# An antibody Fv against a CRM domain-containing protein

The target is a CRM domain-containing protein from a Euryarchaeota archaeon: MSNIPERIRLMASDSRLQVTVRVGKSGLTESVSQELEAQLVRNEVVKAKLNRGLAQDSAARELLWRQLEEAASARLVMARGNVAVFWRR

The starting Fv, numbered sequentially along each chain: VH: DVQLVESGGGLVQPGGSRKLSCSASGFEFDDYLMHWVRQAPEKGLEWVAYIFQDGKTKYYADTVKGRFTISRDDPKNTLFLQMTSLRSEDTAMYYCVRNINPNSPDRGMFWGQGTTLTVSS VL: DIVMTQATSSVPVTPGESVSISCRSSKSYKYIDPNLFFYWFLQRPGQSPQLLIYRAKKRASGVPDRFSGSGSGTAFTLTISRLEAEDVGVYYCMQRGGEYVTFGAGTKLELK

Predicted structure:
């Protein structure tokens, strides 16, 4: 029950939104969280992609997205497979 | 001024139930992950539960899992801890805690003054 | 579950000295920087805990620069330079690993 505006949900589901943050082999690092944070200063929504194999199952993947949400002081708008969209109010 | 004010403690018999409340002010409540943390008399800190901003993603310490429920009412700026099947080892000061947000200028993790729960016959 | 160990339970101190407090975690999680969710707190007598350090090394707002955090992996240290009498109390480390949050048992600083 995050208060995420419908406008933001529509932006997040737009197929033209490109991945601009990648969580690589090193996983969730301070560098990745700072990159996401910095992009959210300039863009209302940011799409991130998780390298295959970093999370062993969907529960581990969801927790990783929530940890990135917390580390970057962001809001998780949606997650599907290895991609997620974040917003900063 | 960030403020967190806990209430709802007091004396409860073993096996009883109690709901703690935490009233928040001075910040955008729905931007923050929130915790309950407790401290038994003369003991250290023990994490109890936290809840994400979505109001649905929740995690509990094993010692309280199945007996306690954390929840939030964001329009009312209030965090809750519903406790059931209370035991003497649940006797503690219960703190409401706002998680840090590194982007906030206050860059702090704020703790209320706590509310005391005593579980005794 | 991760276990946070503060091996020293009490340290007698004198104002002006430098003091280090250690904390070790029982494991680290693959693909999560252990520093990202590591914290130090101070609980002064009769008060609620106060955040000192987040992300293992960064000072919280209003915390004097005599407090510094260091470490990585499973070994962490809080250092207090030029200790003041008001710095006495119980110091707790805390780490969020995965879904759980775990505190150390605390290290009490007390005046000699």
């Amino acid at each position: 029950m995050s208060n995420i505006p419908e406008r933001i949900r529509l932006m997040a589901s737009d197929s033209r939104l490109q991945v601009t943050v990648r969580v690589g082999k090193s996983g969730l690092t301070e560098s990745v969280s700072q990159e996401l944070e910095a992009q959210l200063v300039r863009n209302e929504v940011v799409k991130a992609k998780l390298n295959r194999g970093l999370a062993q199952d969907s529960a581990a993947r969801e927790l990783l997205w929530r940890q990135l949400e917390e580390a970057a002081s962001a809001r998780l708008v949606m997650a599907r497979g290895n991609v997620a969209v974040f917003w900063r109010r | 001024d960030v403020q967190l004010v806990e209430s709802g403690g007091g004396l409860v018999q073993p096996g009883g139930s109690r709901k703690l409340s935490c009233s928040a002010s001075g910040f955008e409540f729905d931007d923050y992950l929130m915790h309950w943390v407790r401290q038994a008399p003369e003991k250290g800190l023990e994490w109890v539960a936290y809840i994400f901003q979505d109001g649905k993603t929740k995690y509990y310490a094993d010692t309280v899992k199945g007996r306690f429920t954390i929840s939030r009412d964001d329009p009312k700026n209030t965090l809750f801890l519903q406790m059931t099947s209370l035991r003497s080892e649940d006797t503690a000061m219960y703190y409401c805690v706002r998680n840090i947000n590194p982007n906030s200028p206050d860059r702090g993790m704020f703790w209320g003054q706590g509310t005391t729960l005593t579980v005794s016959s | 579950d991760i276990v946070m160990t503060q091996a020293t339970s009490s340290v007698p101190v004198t104002p002006g000295e430098s003091v280090s407090i250690s904390c070790r975690s029982s494991k680290s999680y693959k693909y999560i920087d252990p520093n990202l969710f590591f914290y130090w707190f101070l609980q002064r007598p009769g008060q609620s805990p106060q955040l000192l350090i987040y992300r293992a090394k960064k000072r919280a707002s209003g915390v004097p620069d005599r407090f510094s955090g260091s470490g990585s992996g499973t070994a962490f240290t809080l250092t207090i330079s030029r200790l003041e009498a008001e710095d006495v109390g119980v110091y707790y480390c805390m780490q969020r690993g995965g879904e759980y949050v775990t505190f150390g048992a605390g290290t009490k600083l007390e005046l000699k």

Every structure and binding outcome here comes from computation, not measurement.

## CDR-H2, CDR-H3 and CDR-L1

The first candidate makes VH T57->W and VL D33->L. The threonine hydrogen-bonds to target R66, and the aspartate pairs backbones with target L28 (residues without a VH or VL label are the target's). With these edits, the modelled binder may well bind much less avidly, so the start remains the working design. The tryptophan rests against E62 and R66, and the leucine against T29, but this packing apparently cannot replace the lost hydrogen bonds.

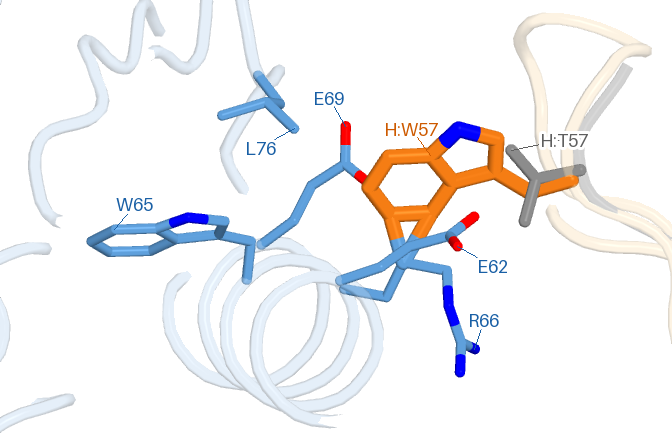
VH T57->W near target E62 and R66, with the old side chain gray, the new one orange and target residues blue. Throughout, dashed lines are the polar contacts of just the one model drawn; a bond that most other predictions lack is treated as absent in the text.

Next come VH P102->R, where proline grazes S73, and VL Y31->N, where tyrosine lies against G27 and L54 and pairs backbones with L28. The pair is predicted to benefit binding and enters the working design. The arginine forms a salt bridge with E37 and a backbone hydrogen bond to S73, plausibly helped by the backbone NH that proline lacks. The asparagine keeps the L28 pairing and bonds to the L54 backbone. Either edit could be responsible.

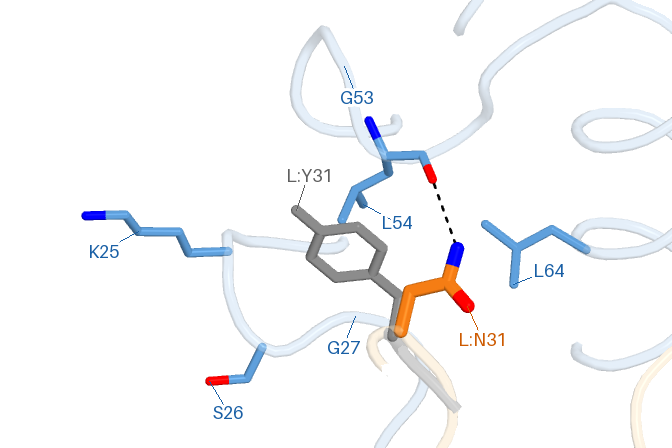
VL Y31->N beside target G27 and L54.

VH F52->E replaces a ring lying against R66, while VL L36->M replaces a leucine nestled among L28, E30 and A71. Predicted affinity falls sharply, and both are dropped. No reliable pose emerges, so the cause is uncertain.

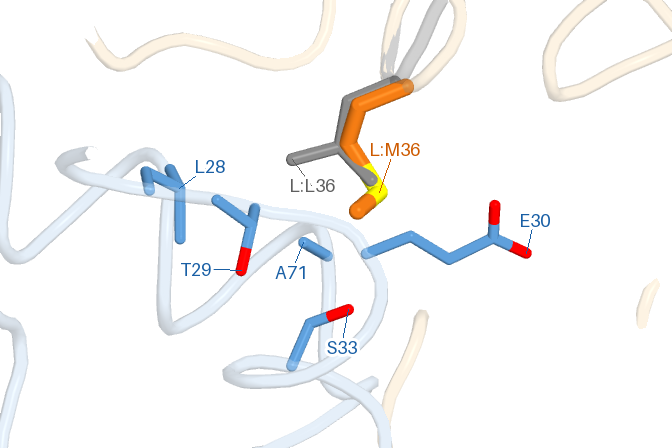
VL L36->M, overlaid on the earlier pose, near target L28, E30 and A71.

VH Q53->K changes a residue resting on R75, and VL I32->V one that brushes L28, L64 and Q67. After these edits the binder is expected to bind tighter, and both are kept. The lysine hydrogen-bonds to the A74 backbone and the valine settles against L28, so better polar reach or a snugger fit may explain the gain.

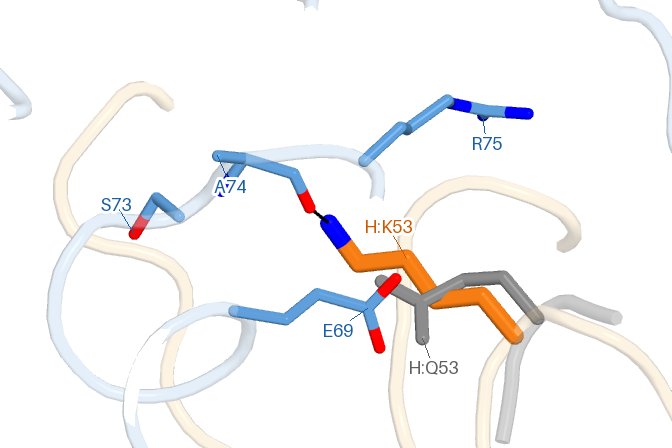
VH Q53->K near target A74 and R75.

## The charged contacts around target R66, E70 and R75

VH K56->T alters a residue with no lasting contact, while VL K58->N and VL R96->I alter the salt-bridge partners of E30 and E70. With all three, the modelled binder may well bind as before, and the working design stands. None of the new residues holds the target, but VH F52 now packs against E70. These bridges look dispensable, perhaps because pairing charges barely repays the cost of stripping away their water.

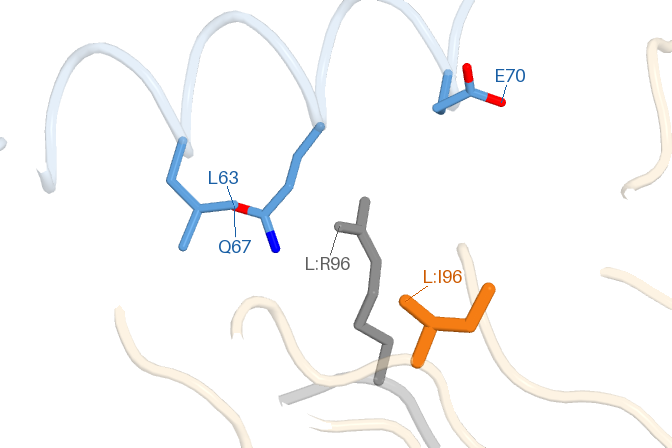
VL R96->I near target Q67 and E70.

VH D54->T edits an aspartate that packs and salt-bridges with R66, and VL R96->Y again edits the partner of E70. The pair is predicted to be very detrimental and is discarded. The threonine bonds to E62, the tyrosine engages R66, and the pose shifts, costing VH D30 its links to R75 and R89. That displacement probably outweighs the new bonds.

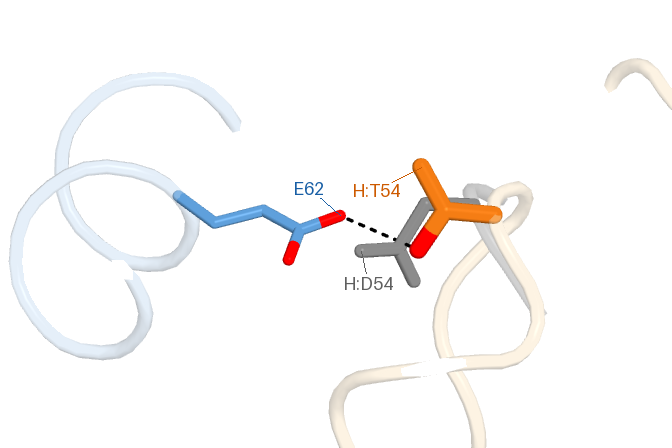
VH D54->T near target E62, with the old binder overlaid on the new pose.

This candidate combines VH K53->R, VL N31->Y and VL R96->I, whose old residues hold A74, the L28 and L54 backbones, and E70, respectively. Predicted affinity is maintained, and nothing is adopted. The arginine bridges to E69 and E70 but approaches the positive R75, while the tyrosine preserves the L28 pairing. Tolerating the tyrosine's return hints that VH P102->R drove the earlier gain, though nothing isolates it.

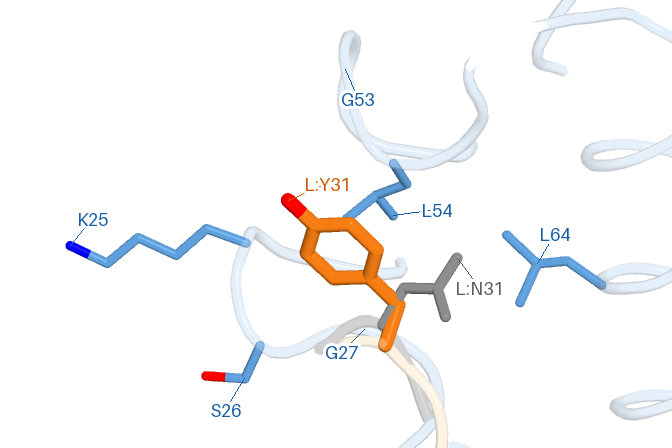
VL N31->Y beside target G27 and L54.

VH D54->G removes the side chain holding R66, and VL L36->S shrinks the one covering L28, T29, E30 and A71. After these edits the binder is expected to bind far more loosely, so neither stays. Glycine only skims M1 and serine loses its hold, probably leaving two packing sites empty.

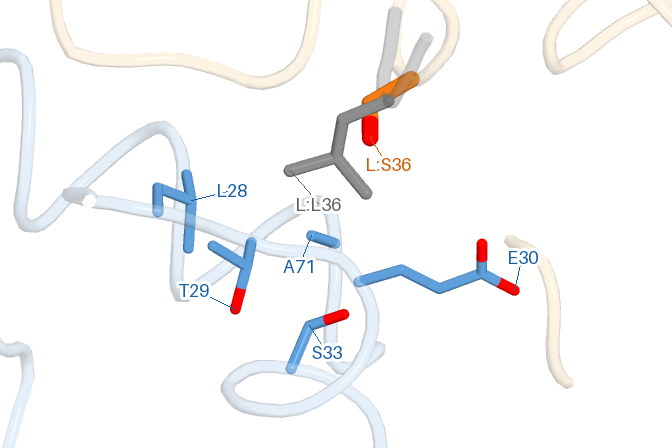
VL L36->S near target L28, T29, E30 and A71.

VH D31->K reverses a charge paired with R75 and R89, and VL R96->G removes the side chain paired with E70. The modelled binder may well bind just as before, and the working design is unchanged. The lysine packs against R89 despite the like charges, and the glycine makes no stable contact. Neither original side chain seems essential.

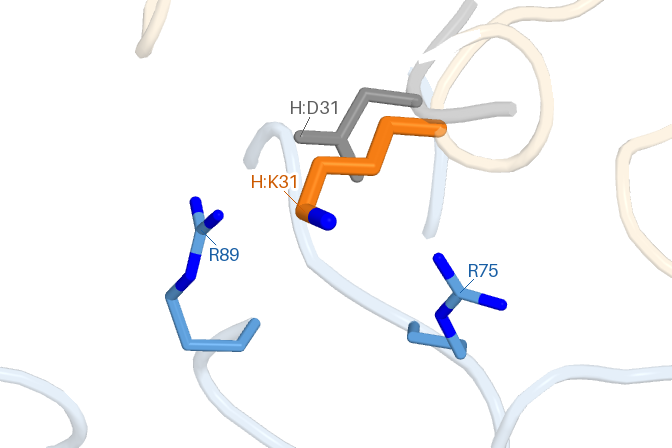
VH D31->K facing target R75 and R89.

VH D31->Y, VH D54->W and VH N103->S replace the partners of R75 and R89, of R66, and of S73 and R88, respectively. The set is predicted to harm binding and is rejected. All three new residues make only glancing contact, and VH D30 and VH R102 also lose bonds, so the damage may be spread across several sites.

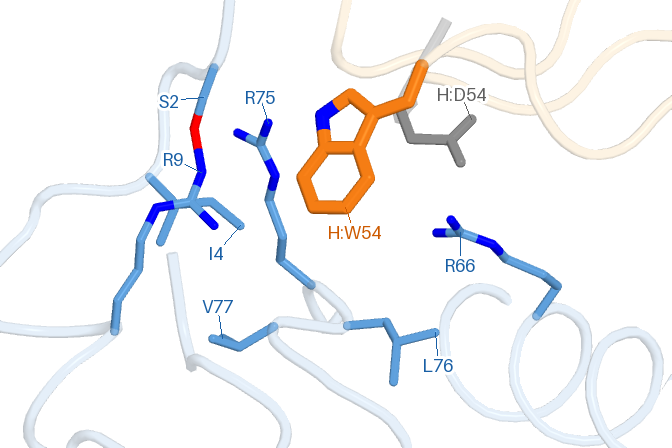
VH D54->W near target I4, R66 and R75.

## The target's helices and L28–E30 loop

VH R102->Y edits the partner of E37 and S73, VL F37->L a ring against L28, Q67, E70 and A71, and VL K58->Q a partner of E30. Predicted affinity worsens, and the working design stands. The tyrosine keeps the S73 bond but cannot form the salt bridge, the leucine just reaches Q67, and the glutamine grazes E30. Since losing VL K58 was tolerated earlier, the other two edits are likelier causes.

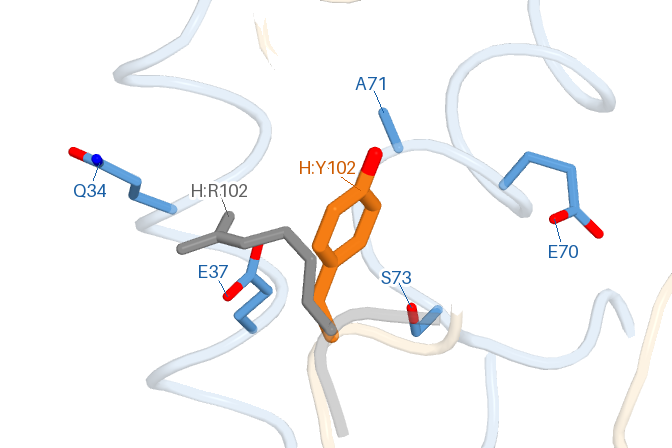
VH R102->Y near target E37, A71 and S73.

VH D54->P and VL L36->E revisit the residues against R66 and the L28–E30 loop. After them the binder is expected to bind more loosely, and both are dropped. Proline packs on M1 instead of R66. Glutamate touches L28 and A71 and bonds to S33, but brings negative charge near E30, which may explain why VL R55 loses its bridge there.

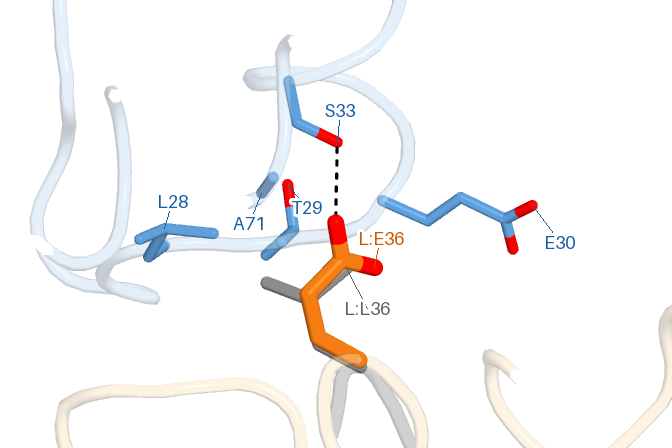
VL L36->E near target L28, E30, S33 and A71.

VH D54->N removes the charge facing R66, and VH T57->S trims a residue now only brushing E62 and R66. The modelled binder may well bind as before, so the working design is retained. Serine keeps the light contact, and asparagine still packs against R66 without a salt bridge. Shape therefore seems more important than charge at VH 54.

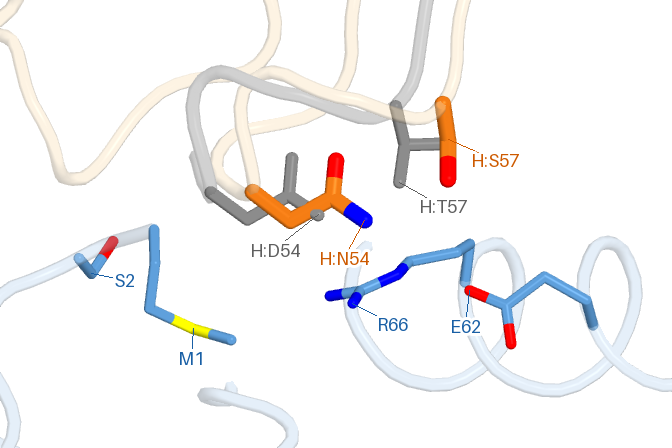
VH D54->N and VH T57->S near target E62 and R66.

VH F52->E and VL L36->I, at R66 and the L28–E30 loop, join VL R55->F, where arginine bonds to E30, S33 and the A71 backbone. The combination is predicted to be strongly detrimental and is discarded. Isoleucine keeps most of the packing, but glutamate sits near the negative E69 and phenylalanine merely rests on A71. Repulsion and lost polar bonds are both plausible causes.

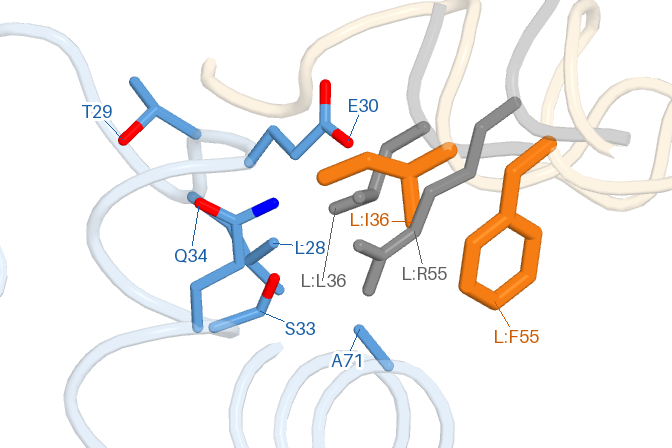
VL L36->I and VL R55->F near target L28, E30, S33 and A71.

VL Y29->L and VL Y100->H alter residues with no lasting target contact, alongside VL R96->I at the E70 bridge. Predicted affinity improves, and all three enter the working design. None of the new residues holds the target, although VH D30 gains packing on N3 and VH F52 on E70. The latter also appeared in neutral candidates carrying VL R96->I, so the contacts do not clearly explain the gain.

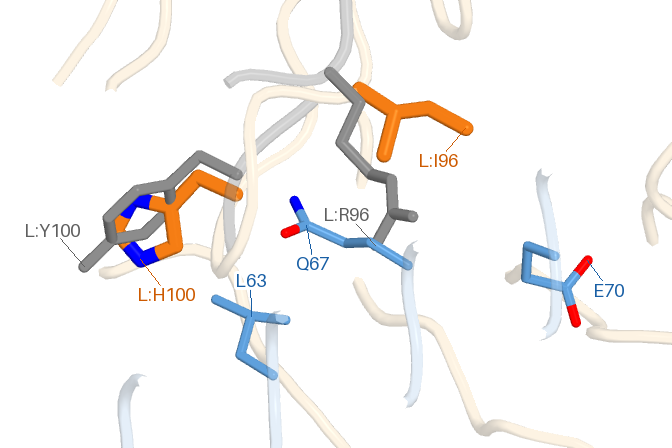
VL R96->I and VL Y100->H, shown with target L63, Q67 and E70.

VH D31->E lengthens the partner of R75 and R89, VH R102->N replaces that of E37 and S73, and VL F37->L shrinks the ring on Q67, E70 and A71. After these edits the binder is expected to bind more loosely, and none is kept. Glutamate preserves its bridges, but asparagine retains only the S73 bond and leucine scarcely reaches Q67. The lost E37 bridge and ring packing are again suspects, and again inseparable.

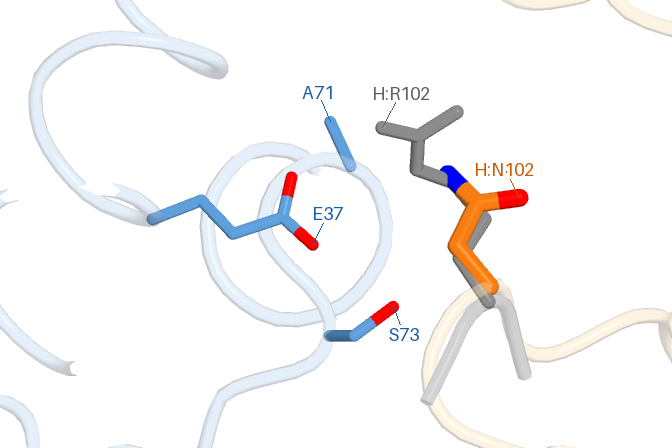
VH R102->N near target E37 and S73.

VL L36->F and VL F37->T change the neighbors covering L28 and E30, and Q67, E70 and A71, respectively. The modelled binder may well bind far less avidly, so both are rejected. The new ring moves onto Q67 and E70, threonine makes no stable contact, and VL N31 loses its L28 pairing. One ring apparently cannot cover both patches.

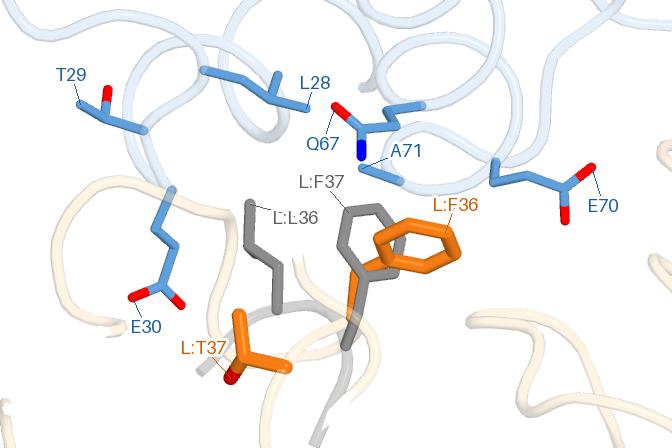
VL L36->F and VL F37->T near target L28, E30, Q67 and E70.

VH F52->R replaces the ring on R66 and E70, and VH K53->D the lysine bonded to A74. The pair is predicted to be highly detrimental and is dropped. The new residues bridge to E69 and R75, respectively, but the arginine crowds the positive R66 and VH D30 loses its hold on R75. The new bridges seem a poor trade.

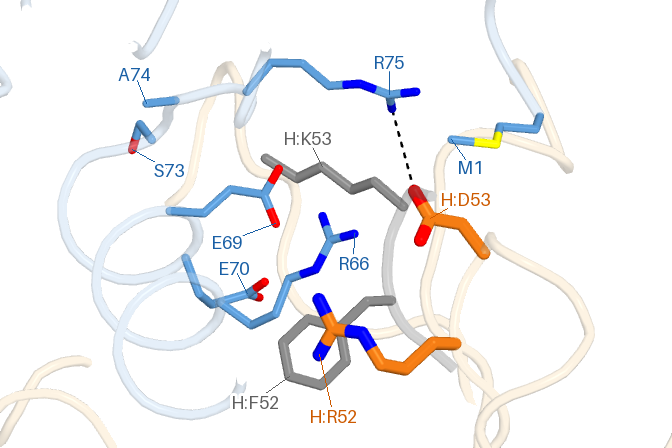
VH F52->R and VH K53->D near target R66, E69 and R75.

## The whole interface

The best design carries VH Q53->K and P102->R, with VL Y29->L, Y31->N, I32->V, R96->I and Y100->H. It is predicted to bind far better than the start, through a confidently modelled interface.

Its sequence: VH: DVQLVESGGGLVQPGGSRKLSCSASGFEFDDYLMHWVRQAPEKGLEWVAYIFKDGKTKYYADTVKGRFTISRDDPKNTLFLQMTSLRSEDTAMYYCVRNINRNSPDRGMFWGQGTTLTVSS VL: DIVMTQATSSVPVTPGESVSISCRSSKSLKNVDPNLFFYWFLQRPGQSPQLLIYRAKKRASGVPDRFSGSGSGTAFTLTISRLEAEDVGVYYCMQIGGEHVTFGAGTKLELK

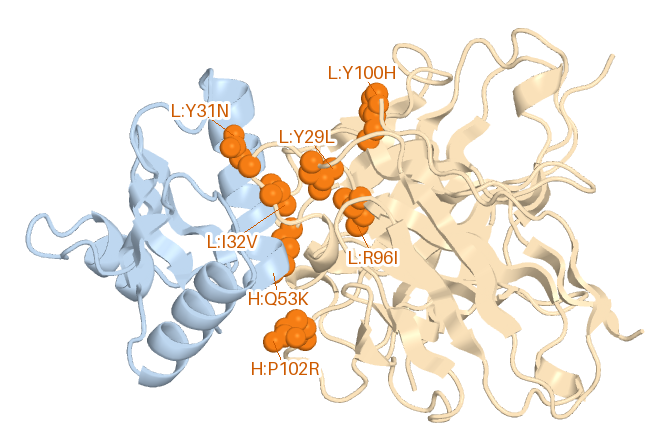
The final complex, with the target pale blue, the binder pale orange and changed side chains as orange spheres.

Although every edit was tested alongside others, the predictions favor a consistent pattern. The target's helical face wants aromatic rings at VH 52, against R66 and E70, and at VL 37, against Q67, E70 and A71, plus aspartate or asparagine at VH 54. Its L28–E30 loop wants leucine at VL 36, a small hydrophobic residue at VL 32 and backbone pairing from VL 31 and 33. Arginines at VL 55 and VH 102 suit E30 and E37, lysine at VH 53 suits the A74 backbone, and aspartate at VH 30 suits R75 and R89.

The salt bridges from VH 31, VL 58 and VL 96 appear optional. The predictions argue against charging VH 52, shrinking the VL 37 ring, making VL 36 polar, or gaining new contacts at the expense of the L28 pairing and the hold of VH D30.